The target was the bacterial Redox-active disulfide protein 2, with the sequence: MLIEVFGPGCAKCETLLRNAKAAVEQSGGDHAVVKISDYAAMAARGILSTPALAIDGQLKFQGKVASPTEILDLIKA

The starting nanobody, numbered sequentially along the chain rather than by an antibody scheme, was: QVQLQESGGGLVQAGGSLRVSCAASGRTSDIGLVAWFRQAPGKEREFLAAMFALGTTRYGDSVRGRFTISRDYAKNSVDLQLDGLRPEDTAVYYCAAIDYIVPLSRADLYQYWGQGTQVTVSS

Here is the predicted structure of the unmutated complex.
């Protein structure tokens, strides 16, 4: 799966990125994690509140910092 | 913003062992993956092993059981122990890293590379 973390580099955005990397590591699967900080890309996805997270192009949430466990649950769903 | 430096290469007889080290400096706290690759003359870079930020390890099929990746926290290095060396293991060994998580064997996706260390295994 491709996990996309959206944010301009704020503290919450960096925390979400760390949590996503941890979730992928714990999953044991062959997943990727990238950060998207381009404002136009975020606007094109309808993101109004950062940080946000998408999995395989589907926006899962915005405006919060999910824990590694919450993200792992989304990966497993 | 991350600098990688390999060391520990050299000449060894078949059946011998070497330990290669990848020292990292600069802004290392955001690294998601550190990986070892090798490149023999005339061949593409081959994935050997990777370490994730929290310590999980993965190995390429050809070296599983012979090579061991580990972290030296005192040196801030990621080391690869090369055991049971064969002449076919002769190559330049490269350290690579990236701030994200990418498919492990995709050398073209890694952001940071060392200059490589030569390992030569004589028969």
């Amino acid at each position: 799966m491709l996990i996309e973390v959206f944010g301009p580099g704020c503290a919450k955005c960096e925390t979400l990125l760390r949590n996503a990397k941890a979730a992928v590591e714990q999953s044991g699967g062959d997943h990727a994690v990238v950060k998207i900080s381009d404002y136009a890309a975020m606007a094109a996805r309808g993101i109004l509140s950062t940080p946000a997270l998408a999995i395989d192009g589907q926006l899962k949430f915005q405006g919060k910092v999910a824990s590694p466990t919450e993200i792992l649950d989304l990966i497993k769903a | 913003q991350v600098q990688l430096q390999e060391s520990g290469g050299g000449l060894v007889q078949a059946g011998g062992s070497l330990r290669v080290s990848c020292a990292a400096s600069g802004r290392t706290s955001d690294i998601g993956l550190v990986a070892w690759f090798r490149q023999a003359p005339g061949k593409e870079r081959e994935f050997l092993a990777a370490m994730f930020a929290l310590g999980t390890t993965r190995y390429g099929d050809s070296v599983r059981g012979r090579f061991t990746i580990s972290r030296d926290y005192a040196k801030n290095s990621v080391d690869l122990q090369l055991d049971g060396l064969r002449p076919e293991d002769t190559a330049v060994y490269y350290c690579a890293a990236i701030d994200y998580i990418v498919p492990l064997s995709r050398a073209d996706l890694y952001q940071y590379w060392g200059q490589g260390t030569q390992v030569t295994v004589s028969s």

All structures and effects on binding described here were computational predictions, and none was measured.

## Variant 1: Ser29Phe

Ser29Phe was a probable impairment of binding relative to the parent sequence, the best design so far. The binder's Ser29, in CDR1, had made no consistent contact with the target, yet with phenylalanine the complex could not be modelled reliably. The contacts did not explain this.

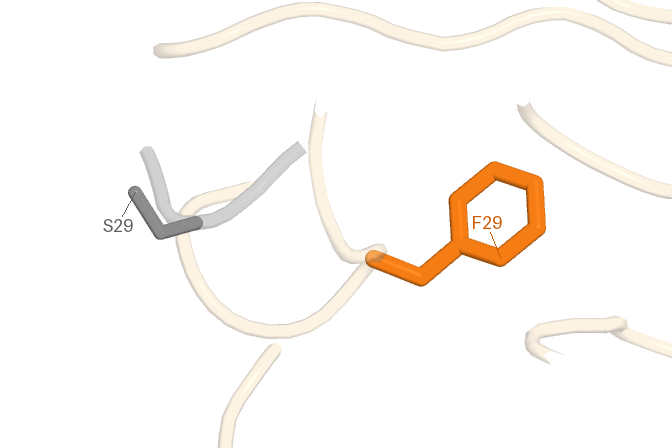
Ser29Phe overlaid on the earlier pose, with the old side chain gray and the new one orange; target residues, blue in the close-ups, are too distant to appear here. Here and below, any dashes link polar atoms that lie close in one sampled model; some don't hold up in repeat predictions, and the text doesn't count them.

## Variant 2: Ile101Tyr

With Ile101Tyr, predicted binding came out weaker than for the parent sequence. Ile101, in CDR3, had lain against the target's helix (Lys21, Val24) and neighbouring strand (Ala32, Val33), with a main-chain hydrogen bond to Val33. Tyrosine gave no dependable pose, perhaps because its long, rigid side chain could not fit there while the backbones stayed paired.

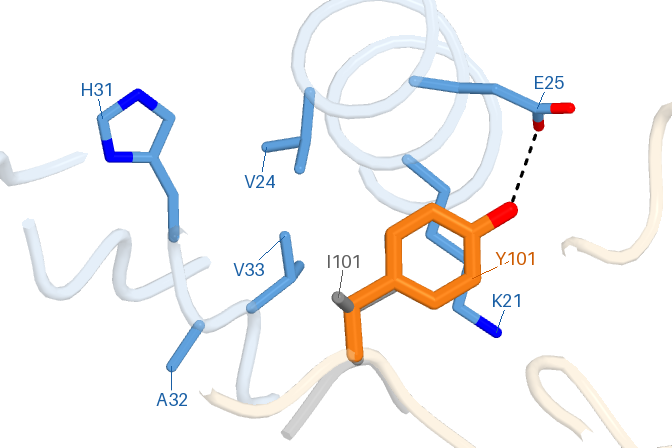
Ile101Tyr beside target Lys21, Val24, Glu25, His31, Ala32 and Val33.

## Variant 3: Tyr100Glu + Ile101Gln

With Tyr100Glu + Ile101Gln in place, modelled binding was weaker than for the parent sequence. In CDR3, Tyr100 had covered the target's Leu17, Val34 and Lys35, while Ile101 sat between helix and strand. Making both polar probably sacrificed hydrophobic burial, and the binder's placement became uncertain. The two effects could not be separated.

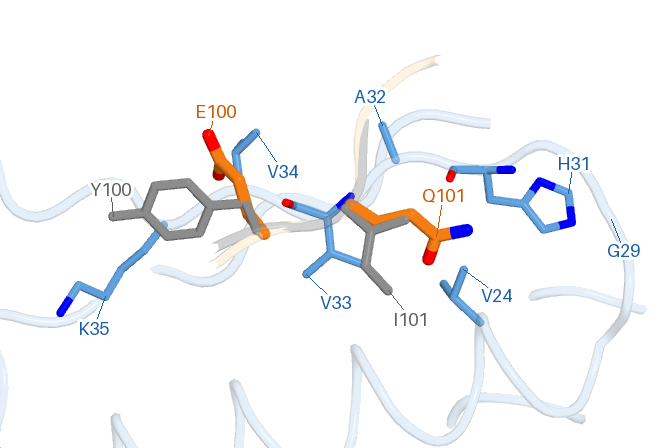
Tyr100Glu + Ile101Gln overlaid on the earlier pose, with target Val24, Gly29 and His31 through Lys35.

## Variant 4: Ile101Trp

Ile101Trp was predicted to reduce binding. The largest aromatic side chain replaced the isoleucine that had nestled against the target's Val24 and Val33, and no convincing complex emerged. As with tyrosine, the ring may have been too bulky for this arrangement.

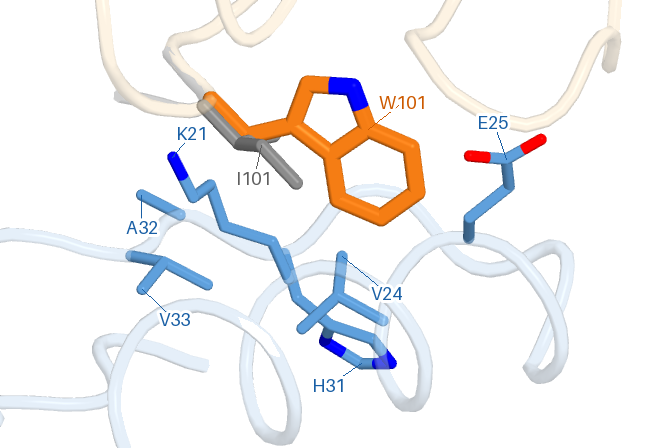
Ile101Trp near target Lys21, Val24, Glu25, His31, Ala32 and Val33.

## Variant 5: Ser29Phe + Gly55Glu

The Ser29Phe + Gly55Glu variant performed worse than the parent sequence in the prediction. The backbone of Gly55, in CDR2, had hydrogen-bonded to the target's Glu25, so the new carboxylate might have met a like charge. However, Ser29Phe alone had already left the pose unresolved, as it was here, so little could be inferred about Gly55Glu.

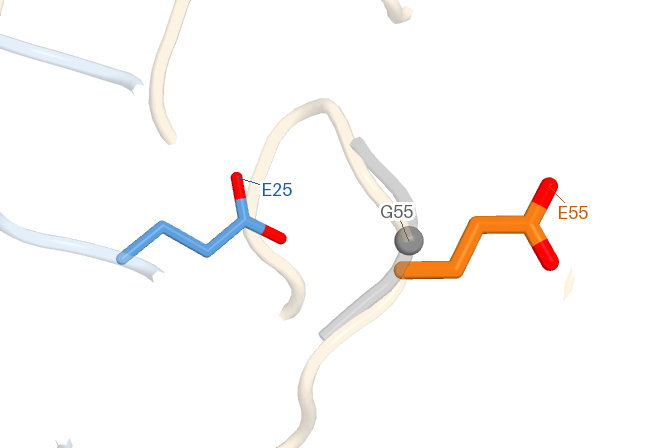
Gly55Glu with target Glu25.

## Variant 6: Ile101Phe

The Ile101Phe variant's engagement with the target likely faded. Phenylalanine preserved the hydrophobicity of the isoleucine between the target's helix and strand, but no reliable pose was found. All three aromatic swaps had now behaved alike, suggesting that shape limited this position in the starting pose.

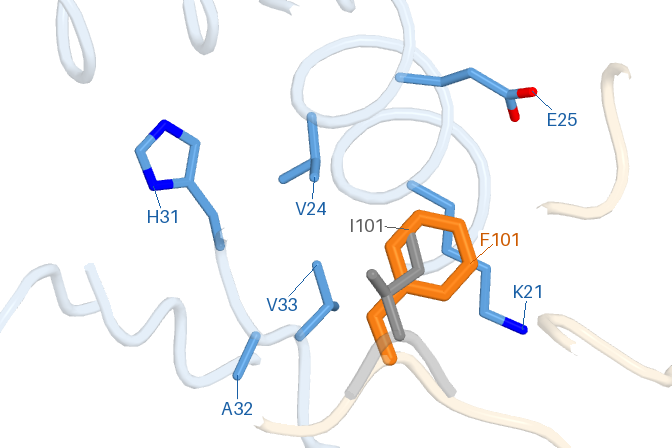
Ile101Phe among target Lys21, Val24, Glu25, His31, Ala32 and Val33.

## Variant 7: Gly32Arg + Asp99Glu

Gly32Arg + Asp99Glu probably impaired binding. The binder's Gly32, in CDR1, had only grazed the target's Lys21, while the backbone of Asp99, in CDR3, hydrogen-bonded to it. Arginine introduced bulk and positive charge near that lysine, and glutamate lengthened the acidic side chain. Either could have caused the loss of a well-defined pose.

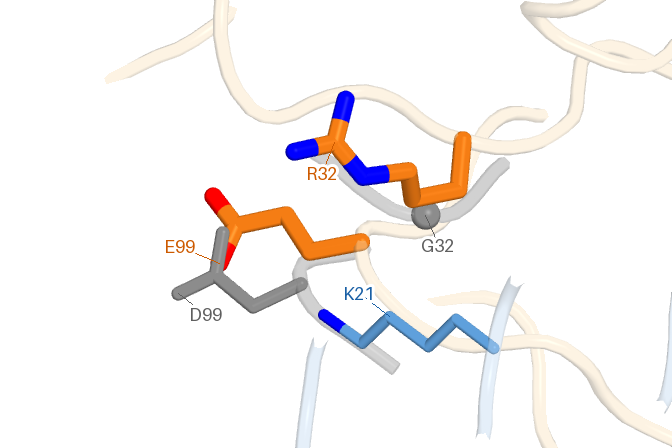
Gly32Arg + Asp99Glu with target Lys21.

## Variant 8: Ala53Pro + Gly55Glu

With Ala53Pro + Gly55Glu, predicted binding came out far stronger, and this variant became the parent sequence. In CDR2, Ala53 had brushed the target's Glu25 and Gly55 had hydrogen-bonded to it. Neither replacement kept a persistent target contact, and the binder shifted. Ile101 left the target's Val24 and rested on Ala32, while Tyr100 took over the site between helix and strand, including the backbone pairing with Val33.

The gain therefore seemed indirect. Proline restricts a loop's backbone, and glutamate could have disfavoured lying near the target's Glu25, together promoting a different fit for CDR3. Neither swap was tested alone.

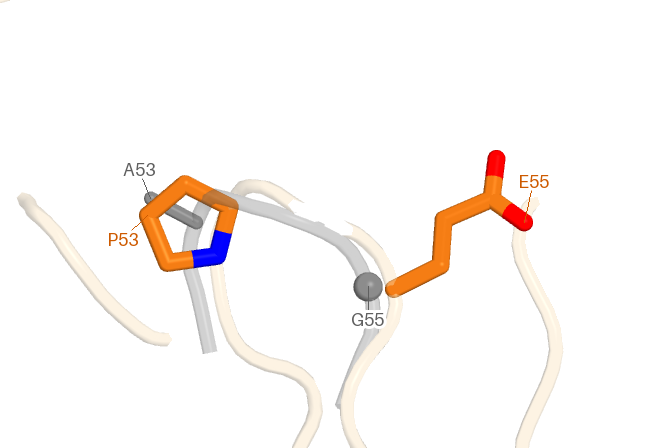
Ala53Pro + Gly55Glu with the old binder overlaid on the new pose, and no target residue near enough to draw.

## Variant 9: Ile98Thr

With Ile98Thr in place, modelled binding was far weaker than for the new parent sequence. Ile98, in CDR3, had leaned on Val34 of the target's strand, whereas threonine made no lasting contact. Both side chains are β-branched, but threonine is shorter and polar, suggesting that hydrophobic reach mattered here.

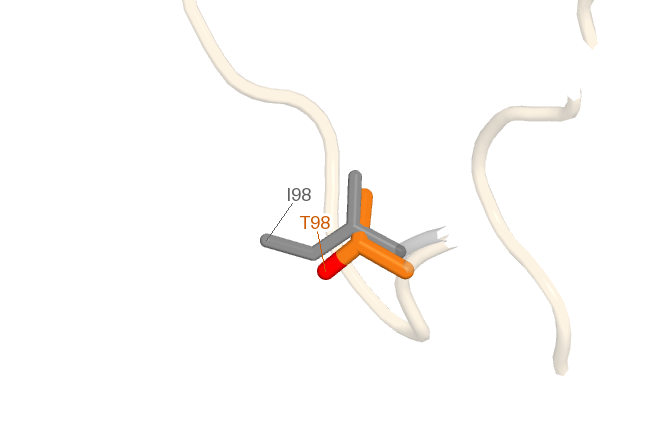
Ile98Thr with the old binder overlaid on the new pose, and no target residue within drawing range.

## Variant 10: Tyr100Gln

Tyr100Gln was predicted to reduce binding sharply. The binder's Tyr100 now lay against the target's Lys21, Val24, Glu25 and Val33, hydrogen-bonding to Glu25 and pairing its backbone with Val33. Glutamine can also form hydrogen bonds, but lacks a broad ring to cover nonpolar surface, which may explain why no credible pose remained.

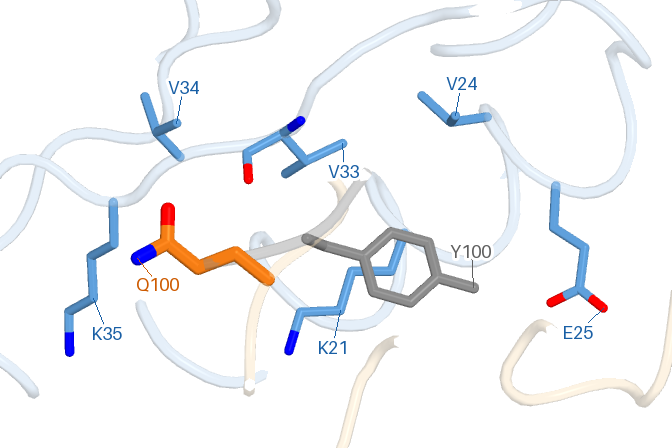
Tyr100Gln with target Lys21, Val24, Glu25, Val33, Val34 and Lys35.

## Variant 11: Ser29Asn + Ile98Leu

The Ser29Asn + Ile98Leu variant was predicted to perform far worse than the parent sequence. The binder's Ser29 had been at the fringe of the target's Lys35, and Ile98 against its Val34. Although both swaps were chemically mild, the complex was no longer well defined. Leucine's different branching or asparagine's extra bulk might have been responsible.

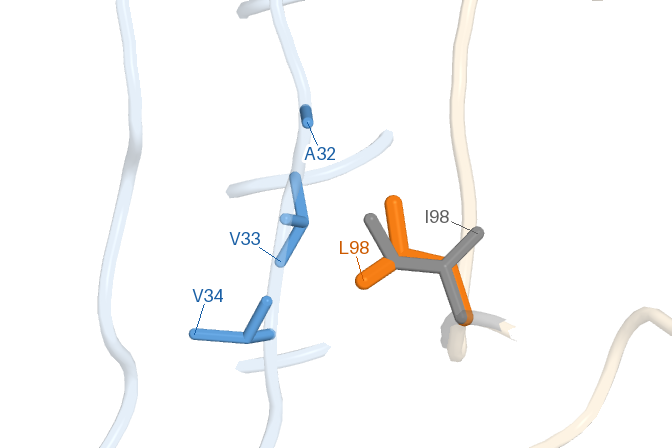
Ile98Leu overlaid on the earlier pose, with target Ala32, Val33 and Val34.

## Variant 12: Val34Met + Val102Pro

The Val34Met + Val102Pro variant's engagement with the target likely faded greatly. The binder's own Val34, in CDR1, had no regular target contact, but Val102, in CDR3, shared a main-chain hydrogen bond with the target's His31. Proline lacks an amide hydrogen and constrains the backbone, so it could have disrupted this pairing. No trustworthy pose resulted, though the methionine may also have contributed.

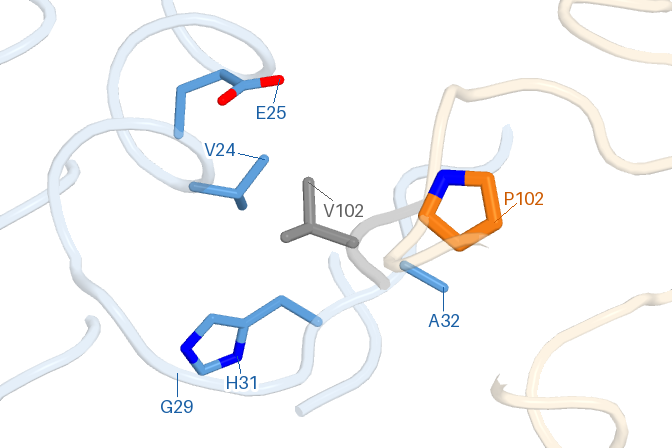
Val102Pro overlaid on the earlier pose, with target Val24, Glu25, Gly29, His31 and Ala32.

## Variant 13: Tyr100Ala + Leu109Val

Tyr100Ala + Leu109Val was a probable severe impairment. Alanine removed the ring that had bridged the target's helix and strand, while valine shortened a CDR3 residue only lightly touching the target's Asp30 and Ala32. The binder could not be placed with confidence. Losing the tyrosine was the likelier cause, although the swaps were not separated.

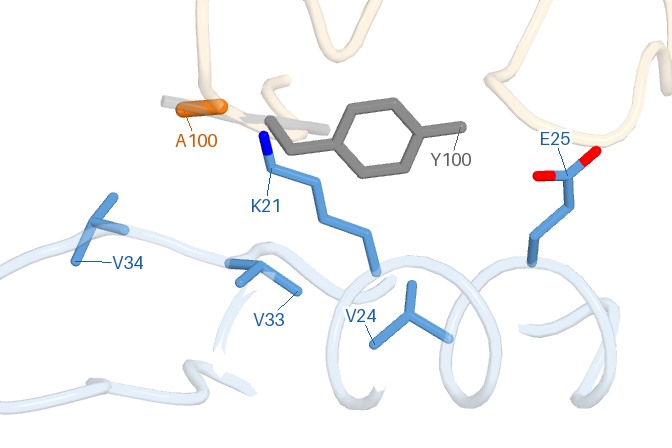
Tyr100Ala with target Lys21, Val24, Glu25, Val33 and Val34.

## Variant 14: Tyr100His + Val102Pro

With Tyr100His + Val102Pro, predicted binding came out far weaker than for the parent sequence, and the pose was indeterminate. Histidine offered a smaller, more polar ring, which might not span the target's Val33 and Glu25 as tyrosine had. Proline again threatened the backbone bond to the target's His31, so histidine could not be judged independently.

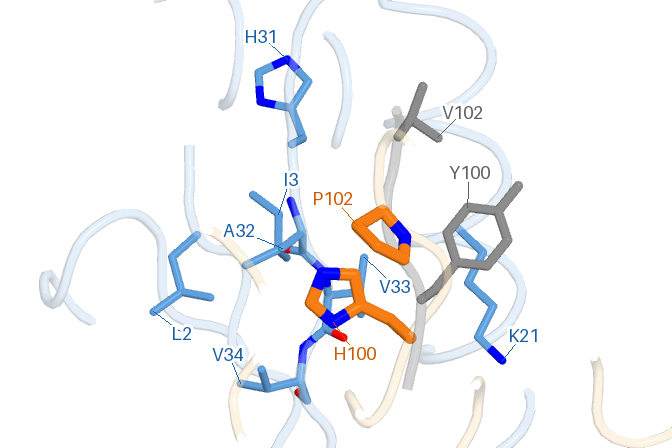
Tyr100His + Val102Pro overlaid on the earlier pose, with target Leu2, Ile3, Lys21 and His31 through Val34.

## Variant 15: Asp30Tyr + Leu109Phe

With Asp30Tyr + Leu109Phe in place, modelled binding was far weaker than for the parent sequence. The binder's Asp30, in CDR1, had hydrogen-bonded to Ser37 in a target loop, and Leu109 had skimmed the target's strand. No reliable complex was obtained. Loss of the compact hydrogen-bond acceptor or crowding by either ring could have accounted for this.

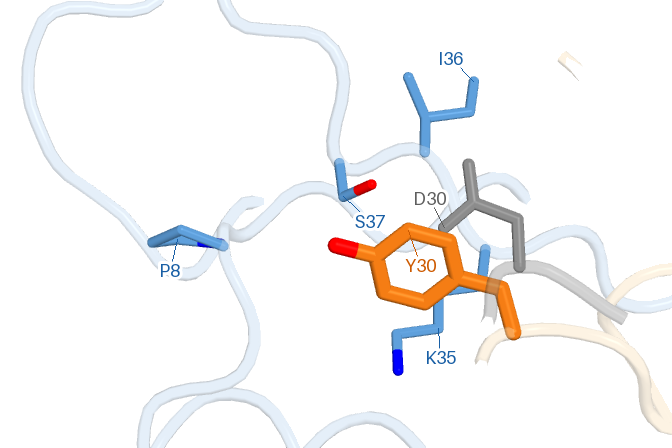
Asp30Tyr overlaid on the earlier pose, with target Pro8, Lys35, Ile36 and Ser37.

## Variant 16: Ile101Ser

Ile101Ser was predicted to enhance binding and was carried into the parent sequence. Since the shift in pose, Ile101 had packed only against the target's Ala32. Serine made just glancing contact with His31 and Ala32, while the binder's Ile98 gained packing on the target's Val33. A small polar residue may have suited this now peripheral position and let CDR3 settle closer to the strand.

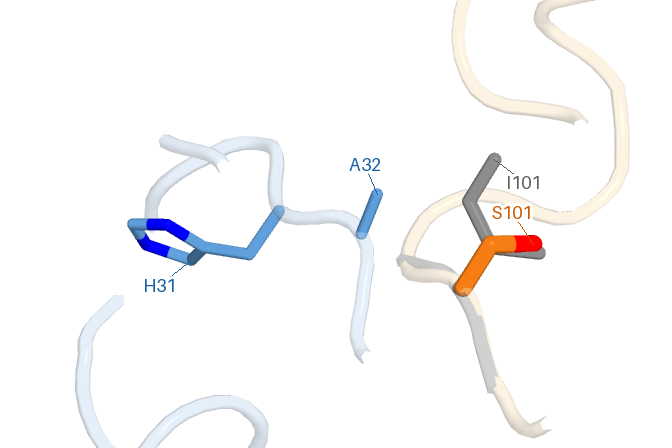
Ile101Ser with target His31 and Ala32.

## Variant 17: Tyr100Thr

The Tyr100Thr variant performed far worse than the parent sequence in the prediction, yielding no dependable pose. Threonine kept a hydroxyl but was probably too short to cover the target's Lys21, Val24 and Val33 or reach Glu25. Like glutamine, it suggested that hydrogen-bonding capacity could not replace the ring.

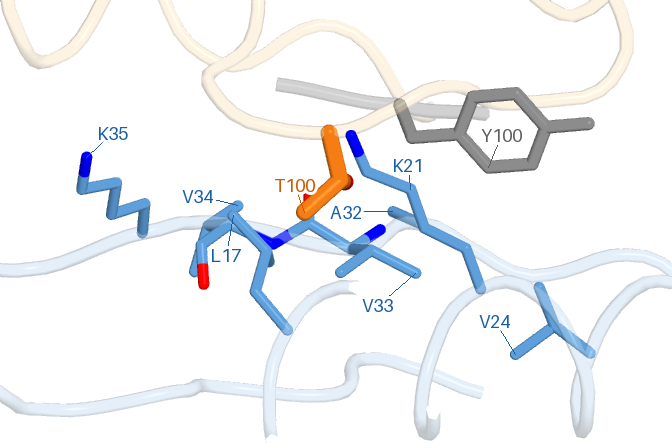
Tyr100Thr overlaid on the earlier pose, with target Leu17, Lys21, Val24 and Ala32 through Lys35.

## The final design and the target's preferences

The best design carried Ala53Pro + Gly55Glu + Ile101Ser and was predicted to bind far better than the starting nanobody, with moderate confidence in its interface. Its sequence was: QVQLQESGGGLVQAGGSLRVSCAASGRTSDIGLVAWFRQAPGKEREFLAAMFPLETTRYGDSVRGRFTISRDYAKNSVDLQLDGLRPEDTAVYYCAAIDYSVPLSRADLYQYWGQGTQVTVSS

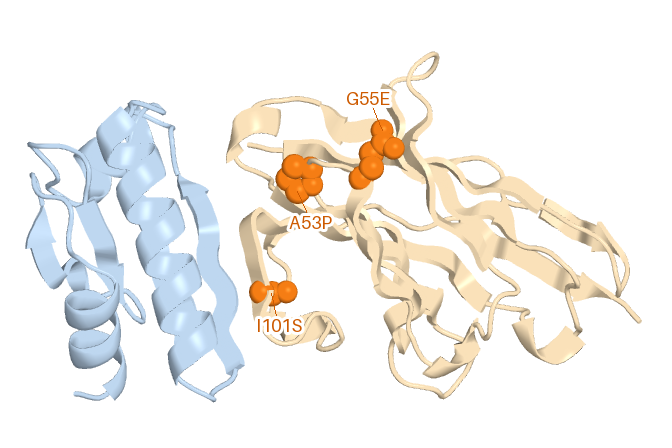
The final complex, with the target pale blue, the binder pale orange and side chains differing from the start as orange spheres.

The predictions favoured a CDR3 running along the target's strand, with binder residues 100 and 102 pairing their backbones with Val33 and His31. Tyrosine was preferred at 100, where it filled the space beside the helix and hydrogen-bonded to the target's Glu25. Hydrophobic isoleucine was preferred at 98, against the target's Ala32, Val33 and Val34. Small, polar serine suited 101 once Tyr100 held the central site, an arrangement that arose with Pro53 and Glu55 together in CDR2.

Complementary polar residues surrounded this core, although their individual contributions were not isolated. The binder's Asp99, Arg106 and Arg27 formed salt bridges with the target's Lys21, Asp30 and Asp38, respectively. Its Ser29 and Asp30 hydrogen-bonded to the target's Lys35 and Ser37, and its Pro103, Leu109 and Gln111 added packing along the strand.

The predictions argued against replacing the binder's Tyr100 with smaller side chains, against threonine at 98 and, in the starting pose, against aromatic residues at 101 or phenylalanine at 29. Proline at 102 and tyrosine at 30 also appeared unfavourable, though each was seen only alongside another swap.